# Ranking minibinder variants against a STAS/SEC14 domain protein

The surface covered by this binder was largely hydrophobic, with tryptophans, phenylalanines, leucines and a methionine spread over helices and nearby loops. It belonged to a STAS/SEC14 domain-containing protein from Sphingomonadaceae. All structures and binding effects described here were computed, not measured.

Target sequence: MLTIDVADDGLVELVVDGAISREDYDRVVATLEAQFATHRKVNVVEIVRAFGGIAPALWWQEVKWSFGHLDRFGRCAMVTDSGWIGPVARTLGAMLPIELRTFGTNELAAARAWARGSD

Starting binder: SDNMTPEELEEAIEKVYEEVEEEYEESEPDEEAKVVYKLLGAVKKRVLDAVKKSDNEADKREALIILLNGLRPFKEYLKRQRQ

Predicted structure:
Amino acid sequence: MLTIDVADDGLVELVVDGAISREDYDRVVATLEAQFATHRKVNVVEIVRAFGGIAPALWWQEVKWSFGHLDRFGRCAMVTDSGWIGPVARTLGAMLPIELRTFGTNELAAARAWARGSD
Amino acid sequence: SDNMTPEELEEAIEKVYEEVEEEYEESEPDEEAKVVYKLLGAVKKRVLDAVKKSDNEADKREALIILLNGLRPFKEYLKRQRQ
């Protein structure tokens, strides 16, 4: 289950709560591409409540799409209490030309403020 | 899957990662594949380190399954680049 919200200022908020379907993936891509049309860089907050996985084919397709658009992302906040997702996200943030920070689920307001550049 | 122990999942990951290394050396990877290969090595290390420190068996299994499911499609992608 994946929920998408776009704020008036263009912040994209994703809530992951279970497995990600092809329809979910297609909606995320369409939303982000629409935001790219009006924003040079798009800020994102991704909230992982429960990670039910993603089909292996979608996994690689998502990775390839993301790599083709790395310069189109501004601040990316990852909100999770997972003991392994946080360390992985921080490693990716250190290795890729993206601005990525992790937040606990009790820090959602801070994550949104930071992603907007108002921290 | 559901009935594999964390130890069995770790063994499967090591085997698939060795296969990825072989495919990478024998393929003509595009620039994106080169970056992903480097990232997968770092991510594999971080996942395995986190699993060793965790006392939450469900999180351990989840992390290992996700890593394994990322490695397999990447191996298949590299195979297509051997043509």

The 83-residue binder met the target through its second and third helices. Each mutant was made from, and compared with, the working design, meaning the best one so far. All changes were in the binder.

## A63I

Binder A63, on helix 3, rested against target W84. With A63I, the binder was predicted to bind less readily, so the starting design stayed. The mutant could not be placed reliably on the target, leaving no contacts to explain the result.

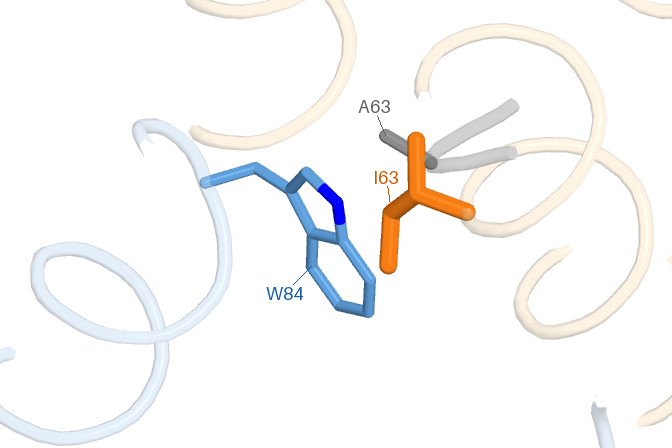
A63I beside target W84, with the old side chain gray, the new one orange and target residues blue. Throughout, dashed lines are the polar contacts of just the one model drawn; a bond that most other predictions lack is treated as absent in the text.

## Y77E

Binder Y77, on helix 3, lay against target W60 and hydrogen-bonded to K64. Taken alone, Y77E was predicted to tighten binding, and it entered the working design. E77 kept the W60 contact without the K64 bond. Elsewhere, binder L40 reached target W59, and binder E62 bonded to the backbone of target F51. Perhaps the bulky ring had hindered the helices from settling.

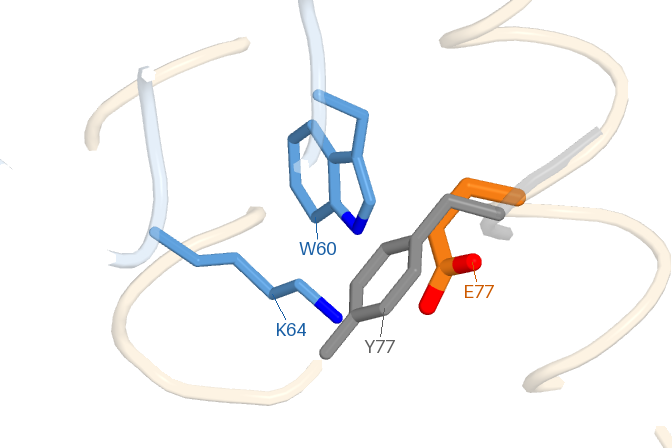
Y77E with target W60 and K64.

## E62D and A63F

On helix 3, binder E62 touched target F51 and W84 and bonded to the F51 backbone, while A63 touched W84. The modelled interaction lost a great deal of strength, and both changes were dropped. D62 only grazed W84, F63 met target G83 and W84, and binder L39 lost target L96. The shorter acid, the larger ring or both could have been responsible.

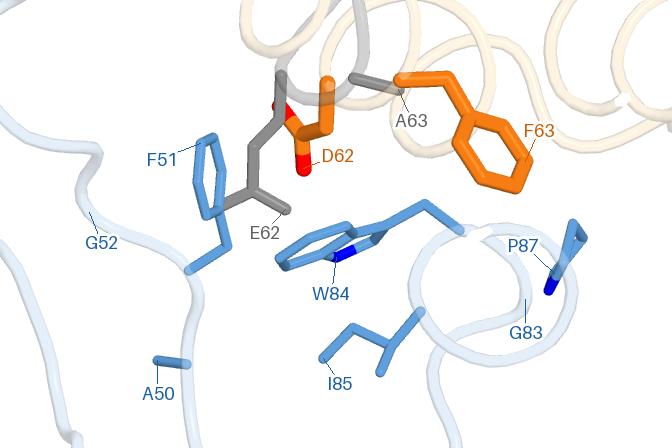
E62D and A63F among target residues including F51, G83 and W84.

## D59E and G70S

Binder D59 and G70, both on helix 3, only brushed target W84 and W59, respectively. Binding was expected to be stronger than the working design's, and both changes were kept. E59 lay against W84 and hydrogen-bonded to target S82 and the G83 backbone. S70 touched and bonded to W59, while binder E62 lost its backbone bond. Added reach at either position may have helped.

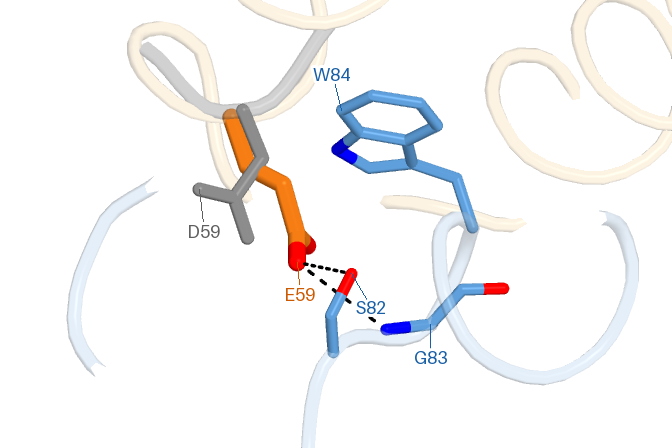
D59E with target S82, G83 and W84.

## A63W

Next came tryptophan in place of binder A63, still against target W84. The result was a far looser binder in the prediction, and it was set aside. W63 bonded to target S82 and touched S82, W84, I85 and V88, while binder I66 lost target G53. Despite its wider contacts, the large ring probably disturbed a close fit.

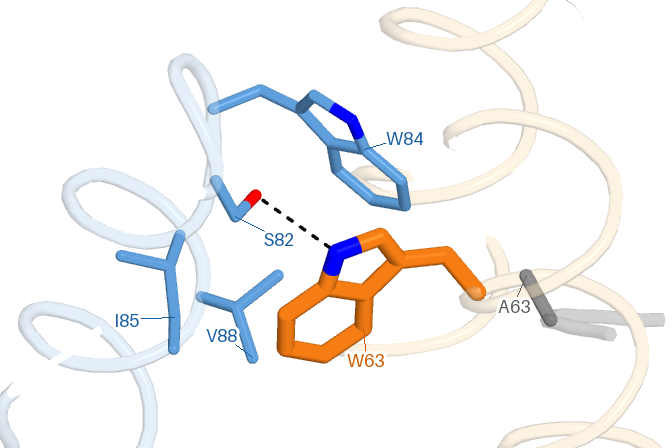
A63W with target S82, W84, I85 and V88.

## I66F

Binder I66, on helix 3, touched the target loop residues F51, G53 and W84. Carrying I66F, the binder was predicted to bind more readily and became the working design. F66 retained F51 and W84 but not G53. An aromatic ring plausibly fitted these aromatic neighbours better than a branched chain.

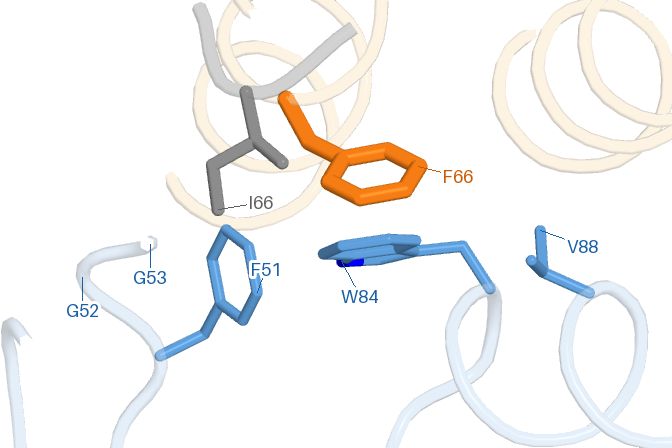
I66F with target F51, G52, G53, W84 and V88.

## A63M

Flexible methionine replaced binder A63 next to target W84. By itself, this change was computed to weaken binding greatly, so alanine stayed. M63 still touched W84, but binder A50 lost W84 and E59 lost its bond to target G83. Binder R46 shifted from target T91 to P87, and binder V36 gained target W59. The extra bulk seemed to displace neighbouring contacts.

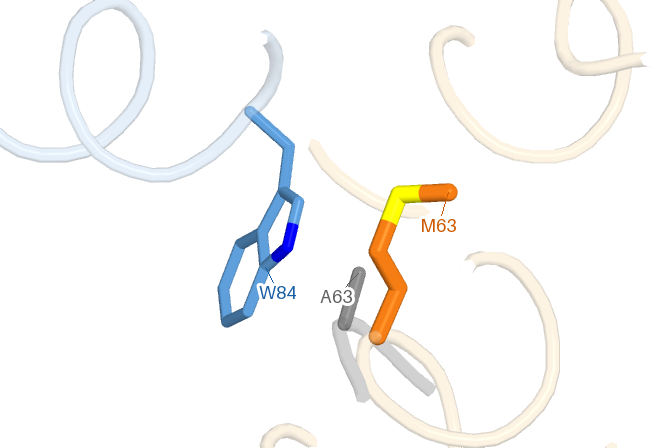
A63M beside target W84.

## E32L and A50I

On helix 2, binder E32 touched target F67, and binder A50 touched target W84. The modelled interaction gained strength, and both changes were carried forward. L32 nestled among target W60, V63, K64 and F67, and I50 covered W84 and P87, although binder V36 lost F67. Broader hydrophobic coverage was the likely benefit, but neither change was tested alone.

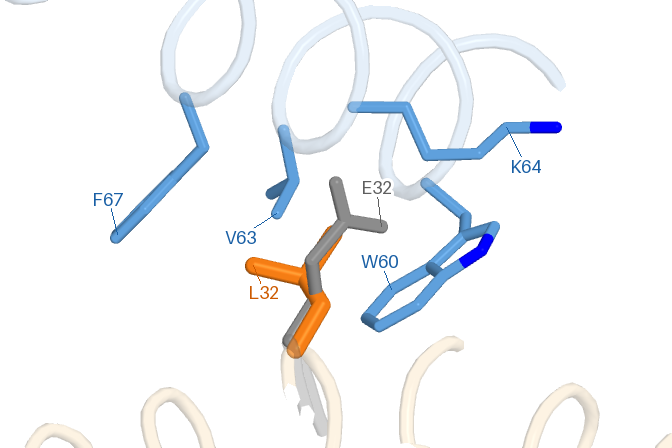
E32L with target W60, V63, K64 and F67.

## K38Y

Binder K38, on helix 2, scarcely reached target M95. For K38Y, expected binding was on par with the working design, which kept its lysine. The tyrosine also only skimmed M95, suggesting a position too peripheral to matter much.

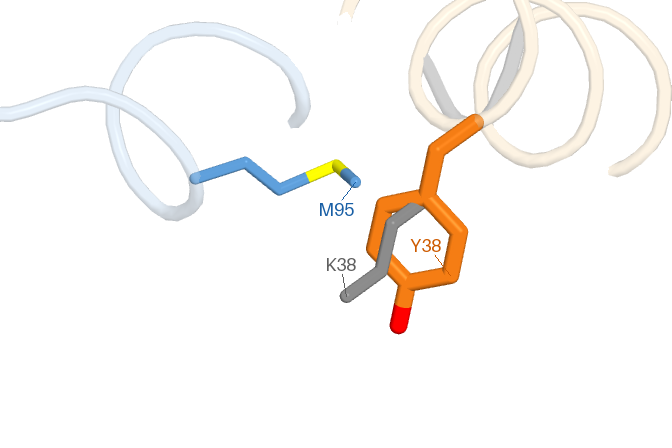
K38Y near target M95.

## L39F and F66L

Binder L39, on helix 2, sat among target F67, L92, M95 and L96, while binder F66 touched target F51 and W84. This mutant was a looser binder by prediction and was discarded. Both new residues kept the same partners, so the contacts did not explain the loss. Crowding at 39 or removal of the ring at 66 may have contributed.

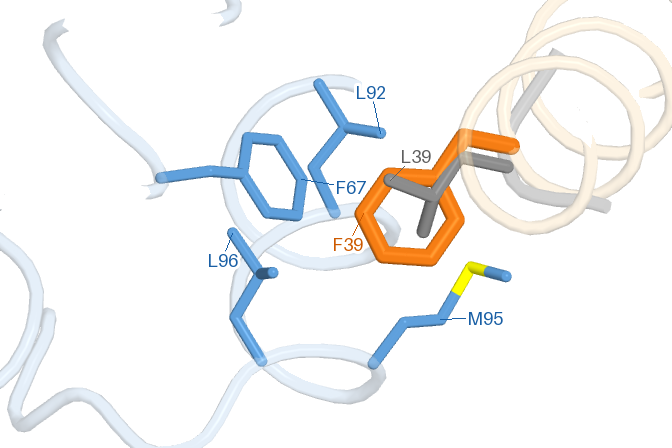
L39F with target F67, L92, M95 and L96.

## P73L

Binder P73, on helix 3, leaned on target W59. With P73L, the binder was predicted to bind about as before, and proline stayed. L73 touched target P56 as well as W59, but binder L40 and S70 lost their packing against W59, possibly cancelling any gain.

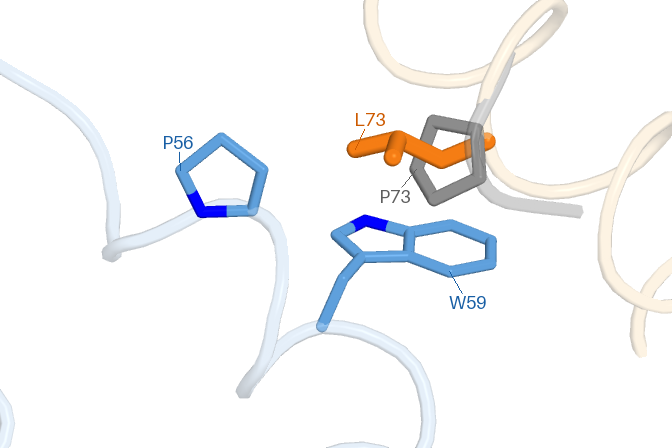
P73L with target P56 and W59.

## E77Q

Binder E77 touched and hydrogen-bonded to target W60. Taken alone, E77Q was predicted to bind about as tightly as the working design and was not adopted. Q77 kept the contact without the bond, suggesting that neither the bond nor the charge contributed much.

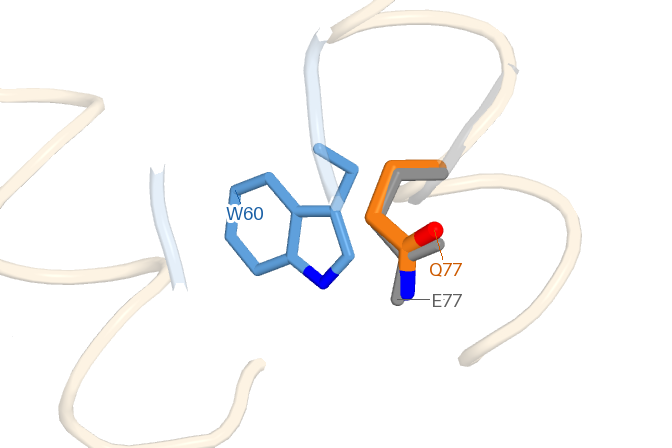
E77Q beside target W60.

## L40W and E77D

Binder L40, on helix 2, touched target W59, while E77 touched and bonded to target W60. The computed interaction roughly kept its strength, and neither change was retained. W40 reached target W59 and V63, and D77 touched W60 without bonding. Binder F66 traded target F51 for W59, and binder R46 and N69 gained target P87 and P56, respectively. Binder L32 lost V63, and S70 lost its packing against W59. These shifts may have balanced out.

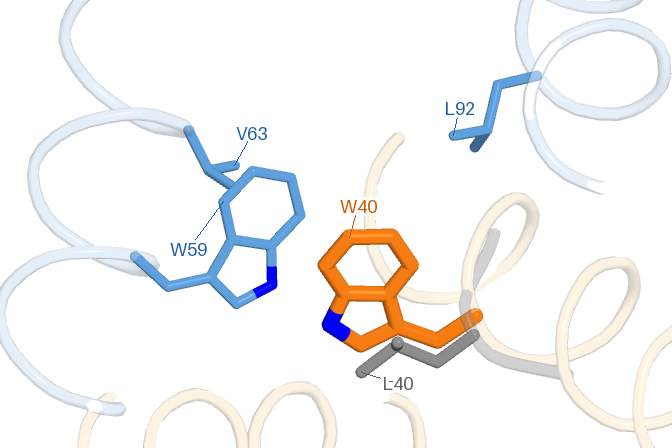
L40W with target W59, V63 and L92.

## E77A

Alanine replaced binder E77, which had touched and bonded to target W60. Expected binding was comparable, and the working design stood. Even A77 touched W60, so a long side chain appeared unnecessary.

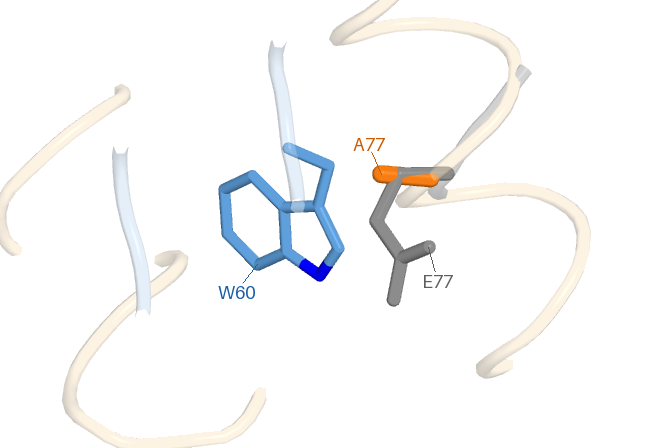
E77A beside target W60.

## E77K

E77K reversed the charge of the binder residue bonded to target W60. The resulting binder was modelled as about equally tight, and glutamate stayed. K77 touched W60 without the bond. This tolerance suggested that Y77E had helped by removing tyrosine more than by adding an acid.

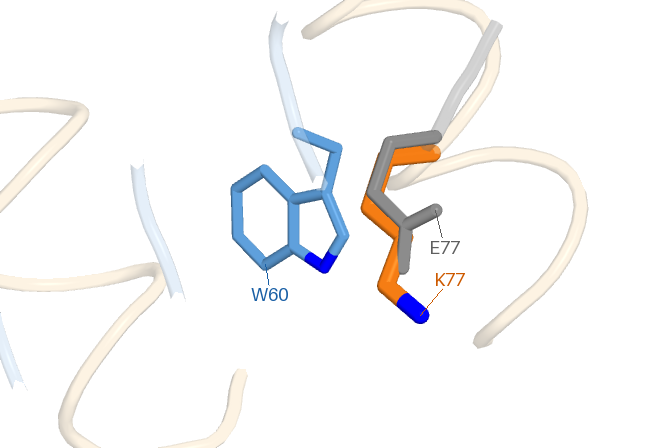
E77K beside target W60.

## V35I and E59D

Binder V35, on helix 2, touched target F67, while binder E59 touched target W84 and bonded to the G83 backbone. With both changes, predicted binding was much as before, and neither was kept. I35 still met F67, and D59 kept the bond while touching G83 and W84. Binder R46 replaced I50 against target P87. Either acid apparently could serve at 59, hinting that G70S had mattered earlier, though no mutant isolated it.

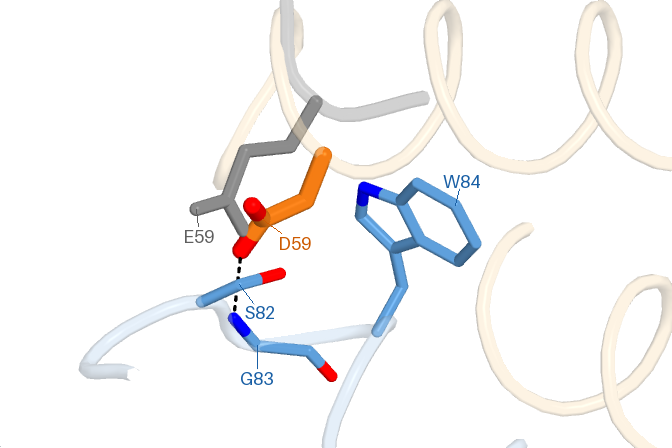
E59D with target S82, G83 and W84.

## The overall best design

The best design carried E32L, A50I, D59E, I66F, G70S and Y77E. It had a confidently modelled interface and was predicted to bind far better than the start.

Final binder: SDNMTPEELEEAIEKVYEEVEEEYEESEPDELAKVVYKLLGAVKKRVLDIVKKSDNEAEKREALIFLLNSLRPFKEELKRQRQ

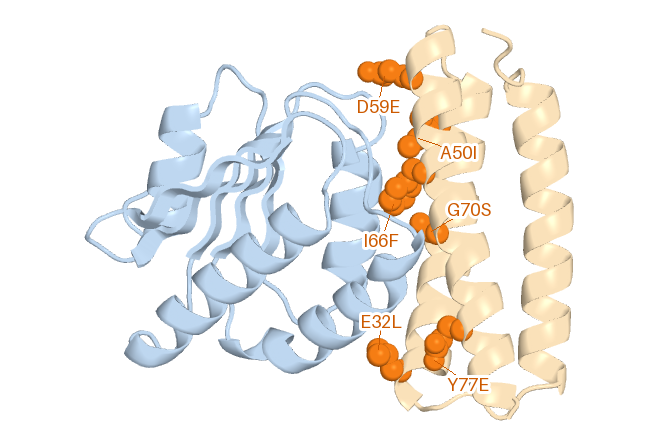
The final complex, with the target pale blue, the binder pale orange and side chains that differ from the start as orange spheres.

## What this target wanted from a binder

The predictions favored a hydrophobic face on binder helix 2: L32 against target W60, V63 and F67, L39 among target F67, L92, M95 and L96, and I50 over target W84 and P87. On helix 3, they favored aromatic F66 against target F51 and W84, with a small alanine at 63. An acid at 59 bonding to the target's G83 backbone and a serine at 70 beside target W59 were favored as a pair, as were L32 and I50.

Binder positions 38 and 73 tolerated the changes tried, and 77 accepted small, polar or charged residues, though tyrosine ranked below glutamate. The predictions argued against combining L39F with F66L and, above all, against bulk at 63, where every mutant with a larger side chain ranked lower.